The target is a phage integrase central domain-containing protein from Pseudomonadota.

Target sequence: MRLQEQNKPKIPTLEASARLVYESLLPGWKNPKHGKQWITTLEQYAFPTIGAISIDTITPAHIASVLQPIWLTIPETASRVKQRLHAVMA

Starting antibody Fv (each chain numbered sequentially, with H: for heavy, L: for light and no prefix for the target): VH: EVQLVQSGAEVKKPGASVKVSCKASGYNFAIWRIHWVRQAPGQGLEWIGGIFPMEGDTVYRRKFQGRVTMTADTSTSTVYMELSSLRSEDTAVYYCARSESATGIYVWGQGTLVTVSS VL: DVQVTQSPSSLSASVGDRVTITCRSSQSIQRGWGRNPLSWYLHKPGKAPQLLIYEASNRASGVPDRFSGSGSGTDFTLTISSLQPEDFATYYCMQYYNDPYTFGQGTKVEIK

Computed backbone of the complex, before any changes:
């Protein structure tokens, strides 16, 4: 029996880490609908490219690949994505 | 252990509605997407749609838009799929399933047979 | 919408045979950093589907090493290096690049 394989620690992905951070932030938002945008912005702009990557292997190049396509066209959104990725990486 | 447990088999007449439940355990239900997938007899797997339980946001495959409603109750860790205006071709086994960005769909419920017959 | 098409629709094989199933998407599903969100499933009647391969080439936990996946962009392959009696089933690929998620039509692997 190989039951010991089930006990390996897993390093979370960027998506998993972001969702746990989102959960921890929910009590601080007075209106949950206003806080919803925090996670939906990451869902739209970050997770498709880098959401599956293990958090401990995320590099500045990974972050740049998310931001570069939107930096000039929607700079306020790009700034929010950057801030939220930084919070997840902390 | 992550588990998805679905409600029992249903027999319905054409034109009726069916509501299938999917109760999750062993993980943080509210923050992970749940999908519904079906298989009609002799056919392949067909994605119906998905729901993010905490946000309540849904995405439905176009052919089901207007007939399907997915809801979540985070207090009971349960997702529901309701399919209305049933036709004989809606006879299928319906599965709920959980996904992640990395794996796609990887945890499946046991399936619920829905039979639509006169 | 992204469509995926499997080939063949069915095949007959004997225990010990090498089996290859292909999946082709209607457009590239490659993401940045070499990611390809394509998964393979085994499905037997009366049972839930079982994930075999994710991200085109990664074996899911507990899946025997006779199962391997390869490919990128639009062309993907599942290989079973030496069929076992429990491997007679229907196999599906699925893309999870964009909503709606879509499955191939399935490949039924039968005893010769």
């Amino acid at each position: 029996m190989r039951l010991q394989e089930q006990n390996k620690p897993k390093i979370p992905t960027l998506e998993a880490s972001a969702r746990l951070v989102y959960e921890s932030l929910l009590p601080g938002w007075k209106n949950p609908k206003h806080g919803k945008q925090w996670i939906t912005t990451l869902e739209q702009y970050a997770f498709p490219t880098i959401g599956a990557i293990s958090i401990d292997t995320i590099t500045p190049a990974h972050i740049a690949s998310v931001l570069q396509p939107i930096w000039l066209t929607i700079p306020e959104t790009a700034s929010r994505v950057k801030q939220r990725l930084h919070a997840v990486m902390a | 252990e992550v588990q998805l447990v679905q409600s029992g088999a249903e027999v319905k007449k054409p034109g009726a509605s069916v509501k299938v439940s999917c109760k999750a355990s062993g993980y943080n239900f509210a923050i992970w997407r749940i999908h519904w997938v079906r298989q009609a007899p002799g056919q392949g797997l067909e994605w119906i749609g998905g729901i993010f339980p905490m946000e309540g946001d849904t995405v439905y495959r176009r052919k089901f838009q207007g007939r399907v409603t997915m809801t979540a109750d985070t207090s009971t860790s349960t997702v529901y799929m309701e399919l209305s205006s049933l036709r004989s071709e809606d006879t299928a086994v319906y599965y709920c399933a959980r996904s992640e960005s990395a794996t796609g769909i990887y945890v499946w419920g046991q399936g619920t047979l829905v039979t639509v017959s006169s | 919408d992204v469509q995926v098409t499997q080939s063949p629709s069915s095949l007959s094989a004997s225990v010990g045979d090498r089996v290859t199933i292909t999946c082709r998407s209607s457009q590239s599903i490659q993401r940045g950093w070499g990611r390809n969100p394509l998964s393979w499933y085994l499905h037997k009647p009366g049972k839930a589907p079982q994930l075999l391969i994710y991200e085109a080439s990664n074996r899911a936990s507990g899946v025997p090493d006779r199962f391997s996946g390869s490919g990128s962009g639009t062309d993907f392959t599942l290989t079973i290096s030496s069929l076992q009696p429990e491997d007679f089933a229907t196999y599906y690929c699925m893309q999870y690049y964009n909503d709606p998620y879509t499955f191939g039509q399935g490949t039924k692997v039968e005893i010769k």

Every structure and binding outcome here comes from computation, not from experiment.

What does H:E55->D + L:W33->G do to the starting design?

Prediction: The variant scores below the start, which remains the current lead. Before the change, H:E55 rests against K36 and I39, near the like-charged E43, while L:W33 covers A61, H62 and S65 and hydrogen-bonds to S65. Aspartate has less reach, and glycine gives up the whole ring. The variant cannot be placed reliably on the target, so lost packing is only a plausible cause.

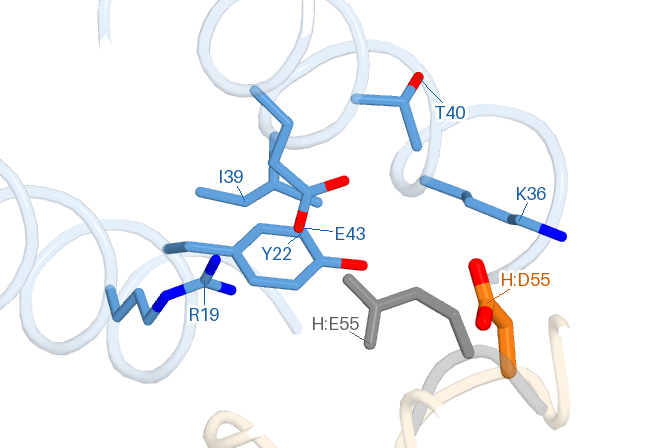
H:E55->D overlaid on the earlier pose near K36, I39 and E43, with the old side chain gray, the new one orange and target residues blue. Only one of the repeated predictions is pictured each time, with dashes for its possible hydrogen bonds; the text follows the consensus of the predictions, so the two can differ.

How does H:I31->T + L:R35->K compare?

Prediction: Predicted affinity decreases, and neither mutation is kept. H:I31 lies against R19 and E23, and L:R35 touches A52 while hydrogen-bonding to the backbone of P48. Threonine offers less nonpolar surface, and lysine keeps the charge but changes the hydrogen-bonding geometry. Either could matter, though the new contacts are uncertain.

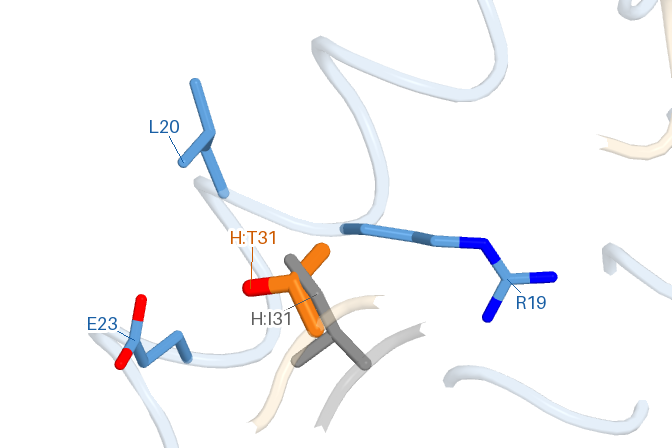
H:I31->T beside target residues R19, L20 and E23.

What happens with H:E100->D + H:S101->F in CDR-H3?

Prediction: Predicted affinity increases, making this the current lead. H:S101 makes side-chain and backbone hydrogen bonds to E15 and touches A52. Phenylalanine retains the backbone bond and settles against E15, F47 and P48. Meanwhile, H:D100 puts a negative charge near E15, which H:E100 only grazes. Covering the nonpolar F47 and P48 looks like the benefit, but the pairing prevents crediting either mutation alone.

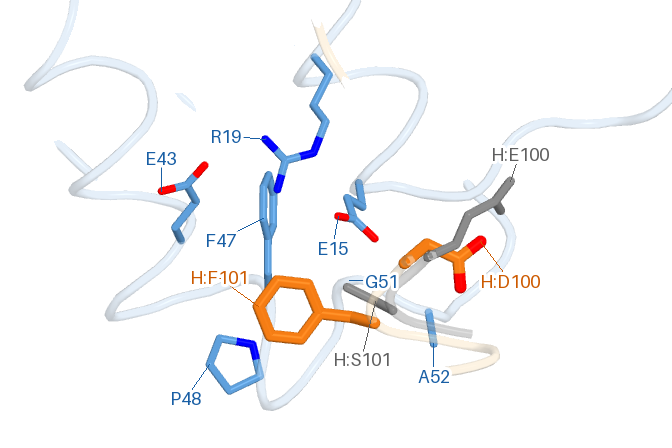
H:E100->D + H:S101->F with E15, F47, P48 and A52.

Does L:G32->V in CDR-L1 change anything?

Prediction: Predicted affinity is about the same, so glycine stays. Valine turns a glancing approach to T49 into proper packing, and neighboring L:R31 gains a hydrogen bond to the P48 backbone. The contacts do not explain why these additions bring no advantage.

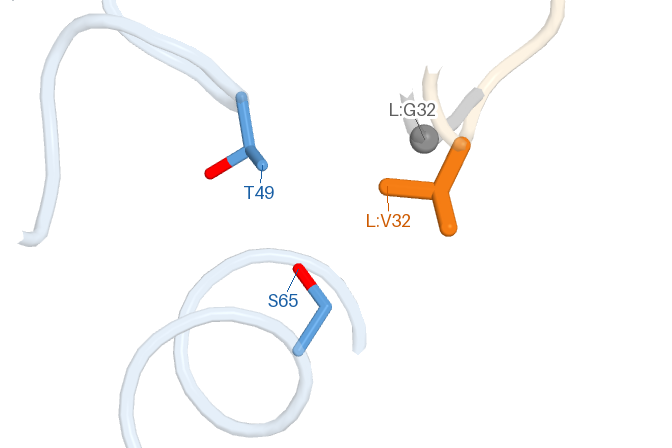
L:G32->V near T49 and S65.

What about L:S61->R in CDR-L2?

Prediction: The variant scores roughly level with the current lead and is not adopted. Serine has no consistent target contact, and arginine merely brushes Q6. H:E55 picks up packing against I39 elsewhere, but the mutated position seems too peripheral to count for much.

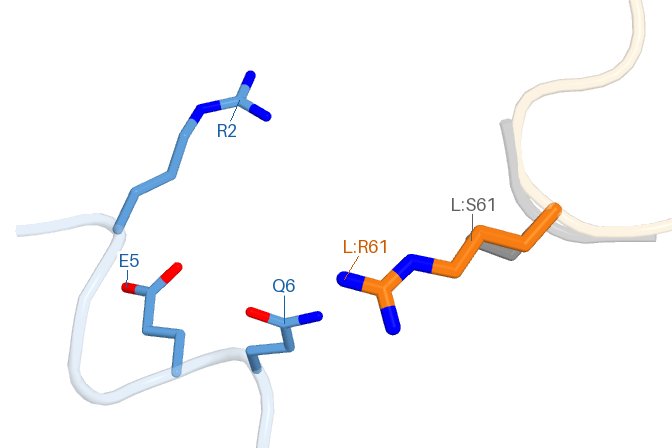
L:S61->R with target residues R2, E5 and Q6.

How does the design respond to H:F52->L in CDR-H2?

Prediction: Predicted affinity is far higher, and the variant becomes the current lead. Phenylalanine presses against E43, whereas leucine only skims R19, I39 and T40. H:R33 now packs against E43 and forms a salt bridge with it. H:E55 gains a hydrogen bond to Y22 and no longer sits close to E43, although H:D57 loses its salt bridge to K36. The smaller side chain probably makes room for better charge pairing around E43: a residue can matter through what it allows its neighbors to do.

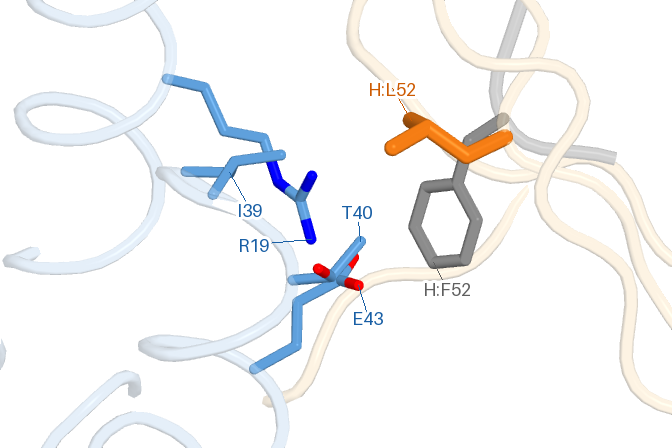
H:F52->L among R19, I39, T40 and E43.

Where does H:I31->Q + H:E55->V land?

Prediction: It scores far below the current lead and is dropped. In the lead, H:I31 contacts R19, Y22 and E23, with a backbone hydrogen bond to R19, and H:E55 both touches and hydrogen-bonds to Y22. Glutamine makes a nonpolar contact polar, and valine's side chain cannot hydrogen-bond. With no dependable model of this complex, the two effects remain conjecture.

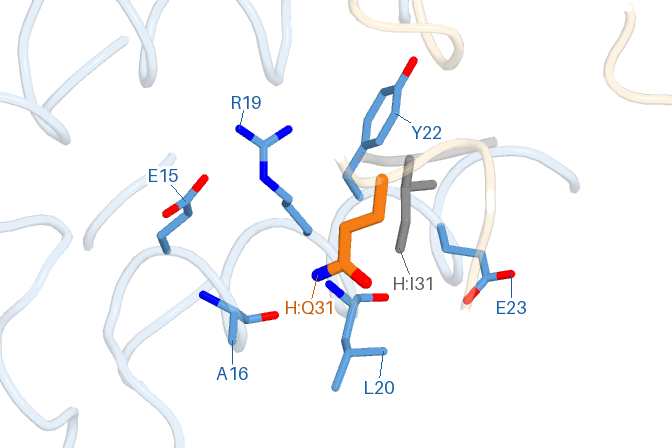
H:I31->Q overlaid on the earlier pose beside R19, Y22 and E23.

What is the effect of H:E55->A + L:W33->A?

Prediction: Predicted affinity is lower, so the current lead stands. H:A55 touches K36 instead of bonding to Y22, and L:A33 keeps none of the tryptophan's contacts with A61, H62 and S65. The antibody shifts, bringing H:D57 into a salt bridge with K36 but also near the negative E43. That rearrangement apparently cannot make up for the two trimmed side chains.

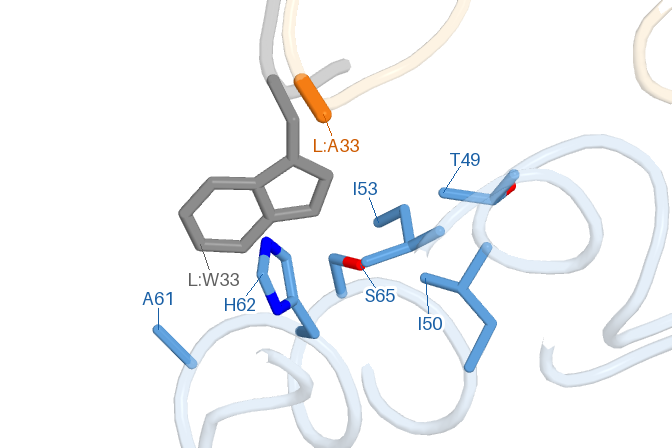
L:W33->A with I53, A61, H62 and S65.

How does H:R98->Y + L:R31->W fare?

Prediction: Predicted affinity decreases sharply, and both arginines stay. H:R98, at the base of CDR-H3, makes no lasting target contact, while L:R31 leans on P48. Tyrosine might disturb the heavy-chain loop, or tryptophan might fit poorly beside P48. The variant's placement is too uncertain to tell.

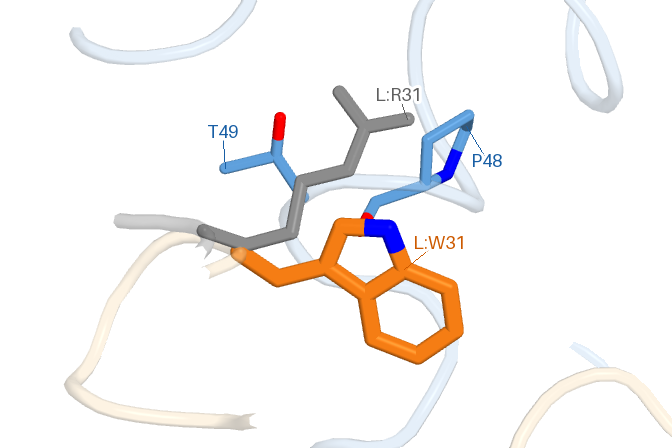
L:R31->W overlaid on the earlier pose next to P48 and T49.

What does H:L52->D do?

Prediction: The variant scores far below the current lead, so leucine is retained. Leucine's contacts with R19, I39 and T40 are faint, yet with aspartate no convincing binding arrangement emerges. The two are similar in size, which points to polarity and charge. An acid here would probably repel E43 and might compete for H:R33, so being smaller than phenylalanine is not enough.

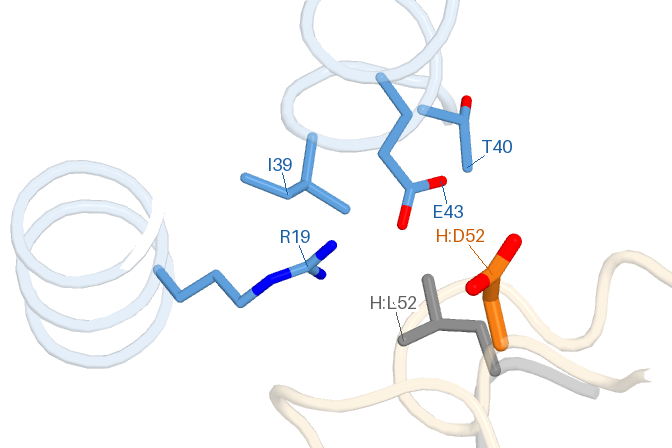
H:L52->D overlaid on the earlier pose among R19, I39, T40 and E43.

And H:V107->Y + L:R31->I?

Prediction: Predicted affinity is much lower, and the pair is set aside. H:V107 in CDR-H3 has no regular contact with the target, so any effect of tyrosine may be indirect. Isoleucine replaces the long, flexible L:R31 beside P48 with a short, branched, uncharged side chain. The new contacts are unresolved, and neither mutation can be singled out.

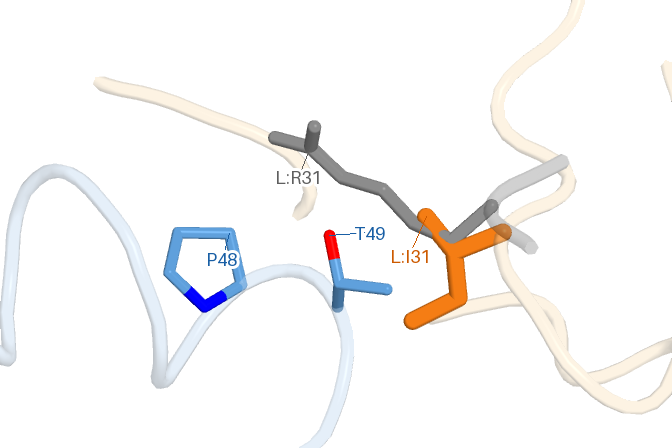
L:R31->I overlaid on the earlier pose by P48 and T49.

What follows from H:I31->W + H:F101->R?

Prediction: Predicted affinity decreases steeply, leaving the current lead in place. H:I31 fits against R19, Y22 and E23, and H:F101 against E15, E43, F47 and P48. Tryptophan may crowd the first site. Arginine could complement the acids at the second, but seems a poor match for F47 and P48. There is no trustworthy pose to check either idea against.

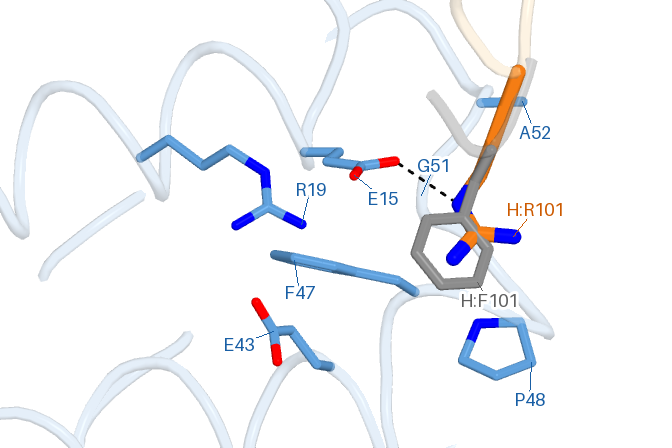
H:F101->R with E15, E43, F47 and P48.

How does H:N28->S + L:G32->L rank?

Prediction: It scores above the current lead and takes its place. In CDR-H1, serine gives up asparagine's hydrogen bond to E23 and barely reaches that residue. In CDR-L1, leucine packs against T49, which glycine only grazes, and L:W33 gains contact with I53. The broader nonpolar contact may be responsible, but valine also reaches T49 without benefit, and neither of these mutations is tested alone.

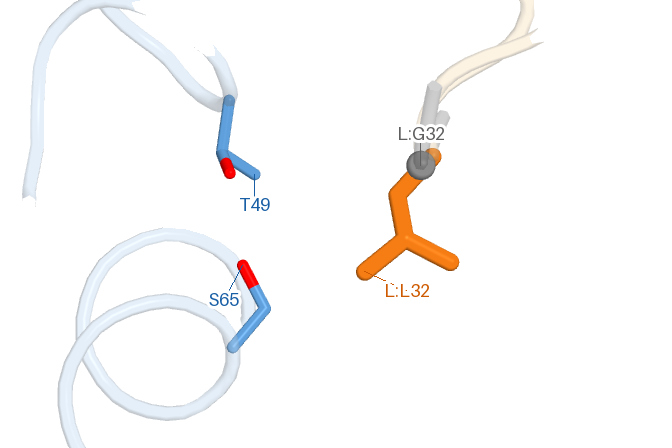
L:G32->L beside T49 and S65.

What happens with H:S28->H + L:W33->V?

Prediction: Predicted affinity is far lower, and neither mutation carries forward. Histidine restores a hydrogen bond to E23. Valine, however, touches T49 in place of the tryptophan's patch of I53, A61, H62 and S65, and the hydrogen bond to S65 disappears. The antibody moves, and L:L32 loses hold of T49. Removing the large ring is the likelier cause, in line with the other variants that replace it.

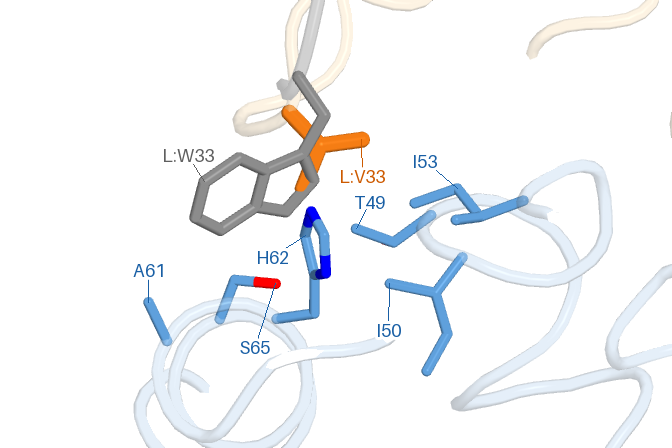
L:W33->V with T49, I53, A61, H62 and S65.

How does H:M54->V in CDR-H2 compare?

Prediction: Predicted affinity is essentially unchanged, and methionine stays. Both side chains rest against Y22 and L26. This patch of target helix seems content with either nonpolar partner, without needing methionine's extra length.

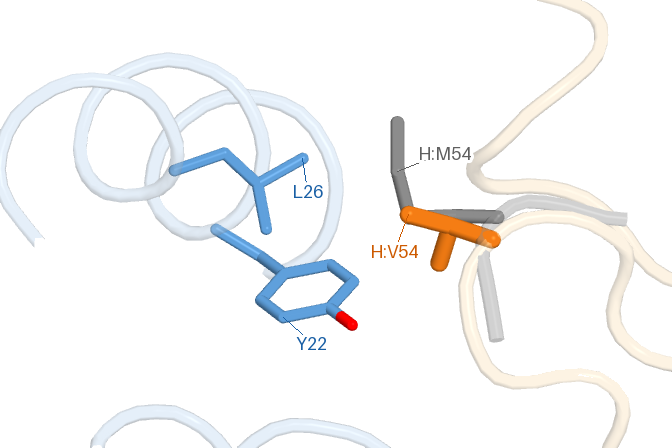
H:M54->V next to Y22 and L26.

Where does L:R31->F + L:E55->Y land?

Prediction: The variant scores far below the current lead and is discarded. L:R31 lies against P48, while L:E55 in CDR-L2 just brushes A52. Both mutations exchange a flexible, charged side chain for a rigid ring, which may be hard to accommodate. The modelled complex is too unreliable to show which matters.

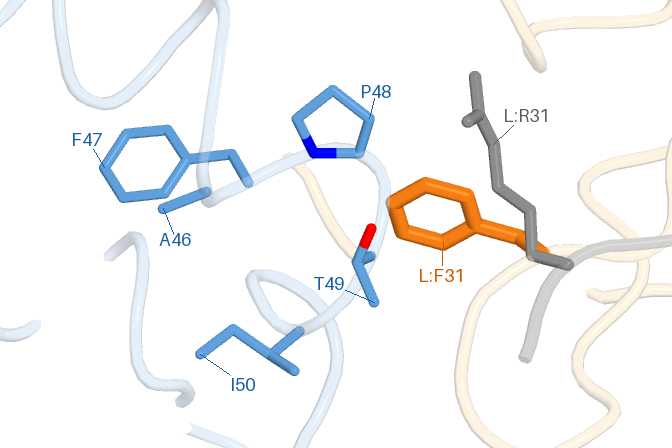
L:R31->F overlaid on the earlier pose near F47, P48 and T49.

What about H:F101->N + L:R31->S?

Prediction: Predicted affinity decreases, so the current lead holds. Asparagine preserves the backbone hydrogen bond to E15 and the packing against E15 and F47, but loses P48. Serine only skims P48 and T49, where arginine sits firmly against P48. Although L:L32 gains contact with S65, both mutations loosen the hold on the same proline, a plausible reason for the decline.

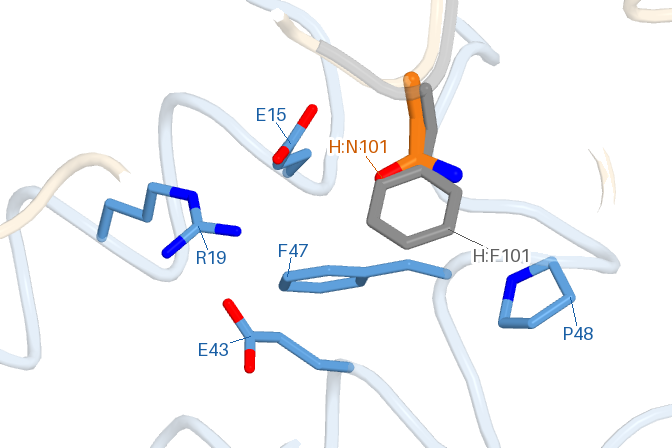
H:F101->N with E15, F47 and P48.

What does H:F101->L do on its own?

Prediction: Predicted affinity is much lower, and phenylalanine stays. Leucine also keeps the E15 and F47 contacts while losing P48. Here the antibody repositions: H:R33 loses its salt bridge to E43, and H:I31 loses its backbone bond to R19 and its contact with Y22. New contacts, H:I31 with L20 and a salt bridge from H:D57 to K36, evidently do not compensate. The ring seems to help orient the whole antibody in a way that hydrophobicity alone cannot.

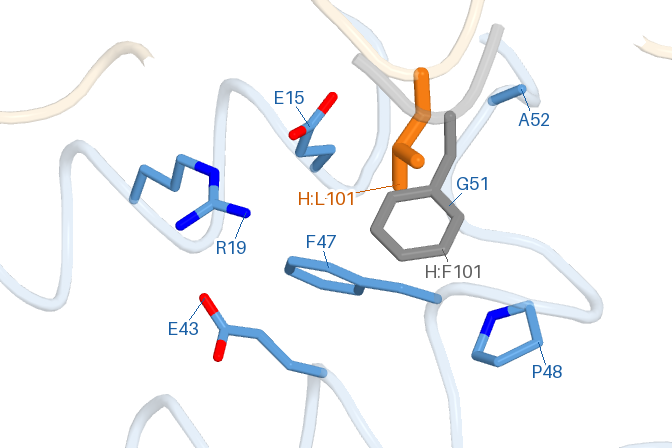
H:F101->L among E15, R19, E43, F47 and P48.

The best design overall carries H:N28->S + H:F52->L + H:E100->D + H:S101->F + L:G32->L. Its predicted affinity is far higher than the start's, and its interface is modelled with confidence.

Its sequence: VH: EVQLVQSGAEVKKPGASVKVSCKASGYSFAIWRIHWVRQAPGQGLEWIGGILPMEGDTVYRRKFQGRVTMTADTSTSTVYMELSSLRSEDTAVYYCARSDFATGIYVWGQGTLVTVSS VL: DVQVTQSPSSLSASVGDRVTITCRSSQSIQRLWGRNPLSWYLHKPGKAPQLLIYEASNRASGVPDRFSGSGSGTDFTLTISSLQPEDFATYYCMQYYNDPYTFGQGTKVEIK

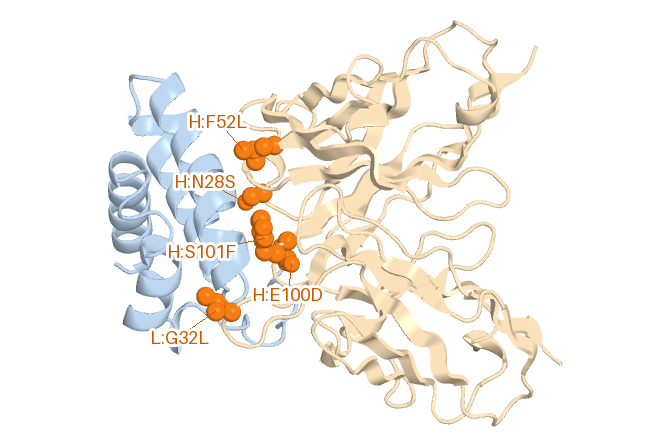
The final complex, with the target pale blue, the antibody pale orange and the side chains that differ from the start as orange spheres.

So what does this target want from a binder? The predictions favor aromatic rings at two sites: H:F101 against F47 and P48, with its backbone bonded to E15, and L:W33 across I53, A61, H62 and S65. The evidence is most direct for the phenylalanine, since the tryptophan is only ever replaced alongside another mutation. They also favor a modest, nonpolar side chain such as H:L52, which appears to leave the positive H:R33 free to pair with E43.

Around these, the favored design sets H:I31 and H:W32 against the helical stretch from E15 to E23, with H:E55 hydrogen-bonding to Y22. H:M54 covers Y22 and L26, where valine serves about as well. On the light chain, L:R31 and L:R35 engage P48, and L:L32 rests on T49.

The predictions argue against an acid or the original phenylalanine in place of H:L52, and against giving up either anchoring ring. More tentatively, because the mutations come in pairs, they discourage replacing H:I31, H:E55 or L:R31. An added contact alone does not guarantee higher predicted affinity, so each side chain is best judged by what happens to its neighbors too.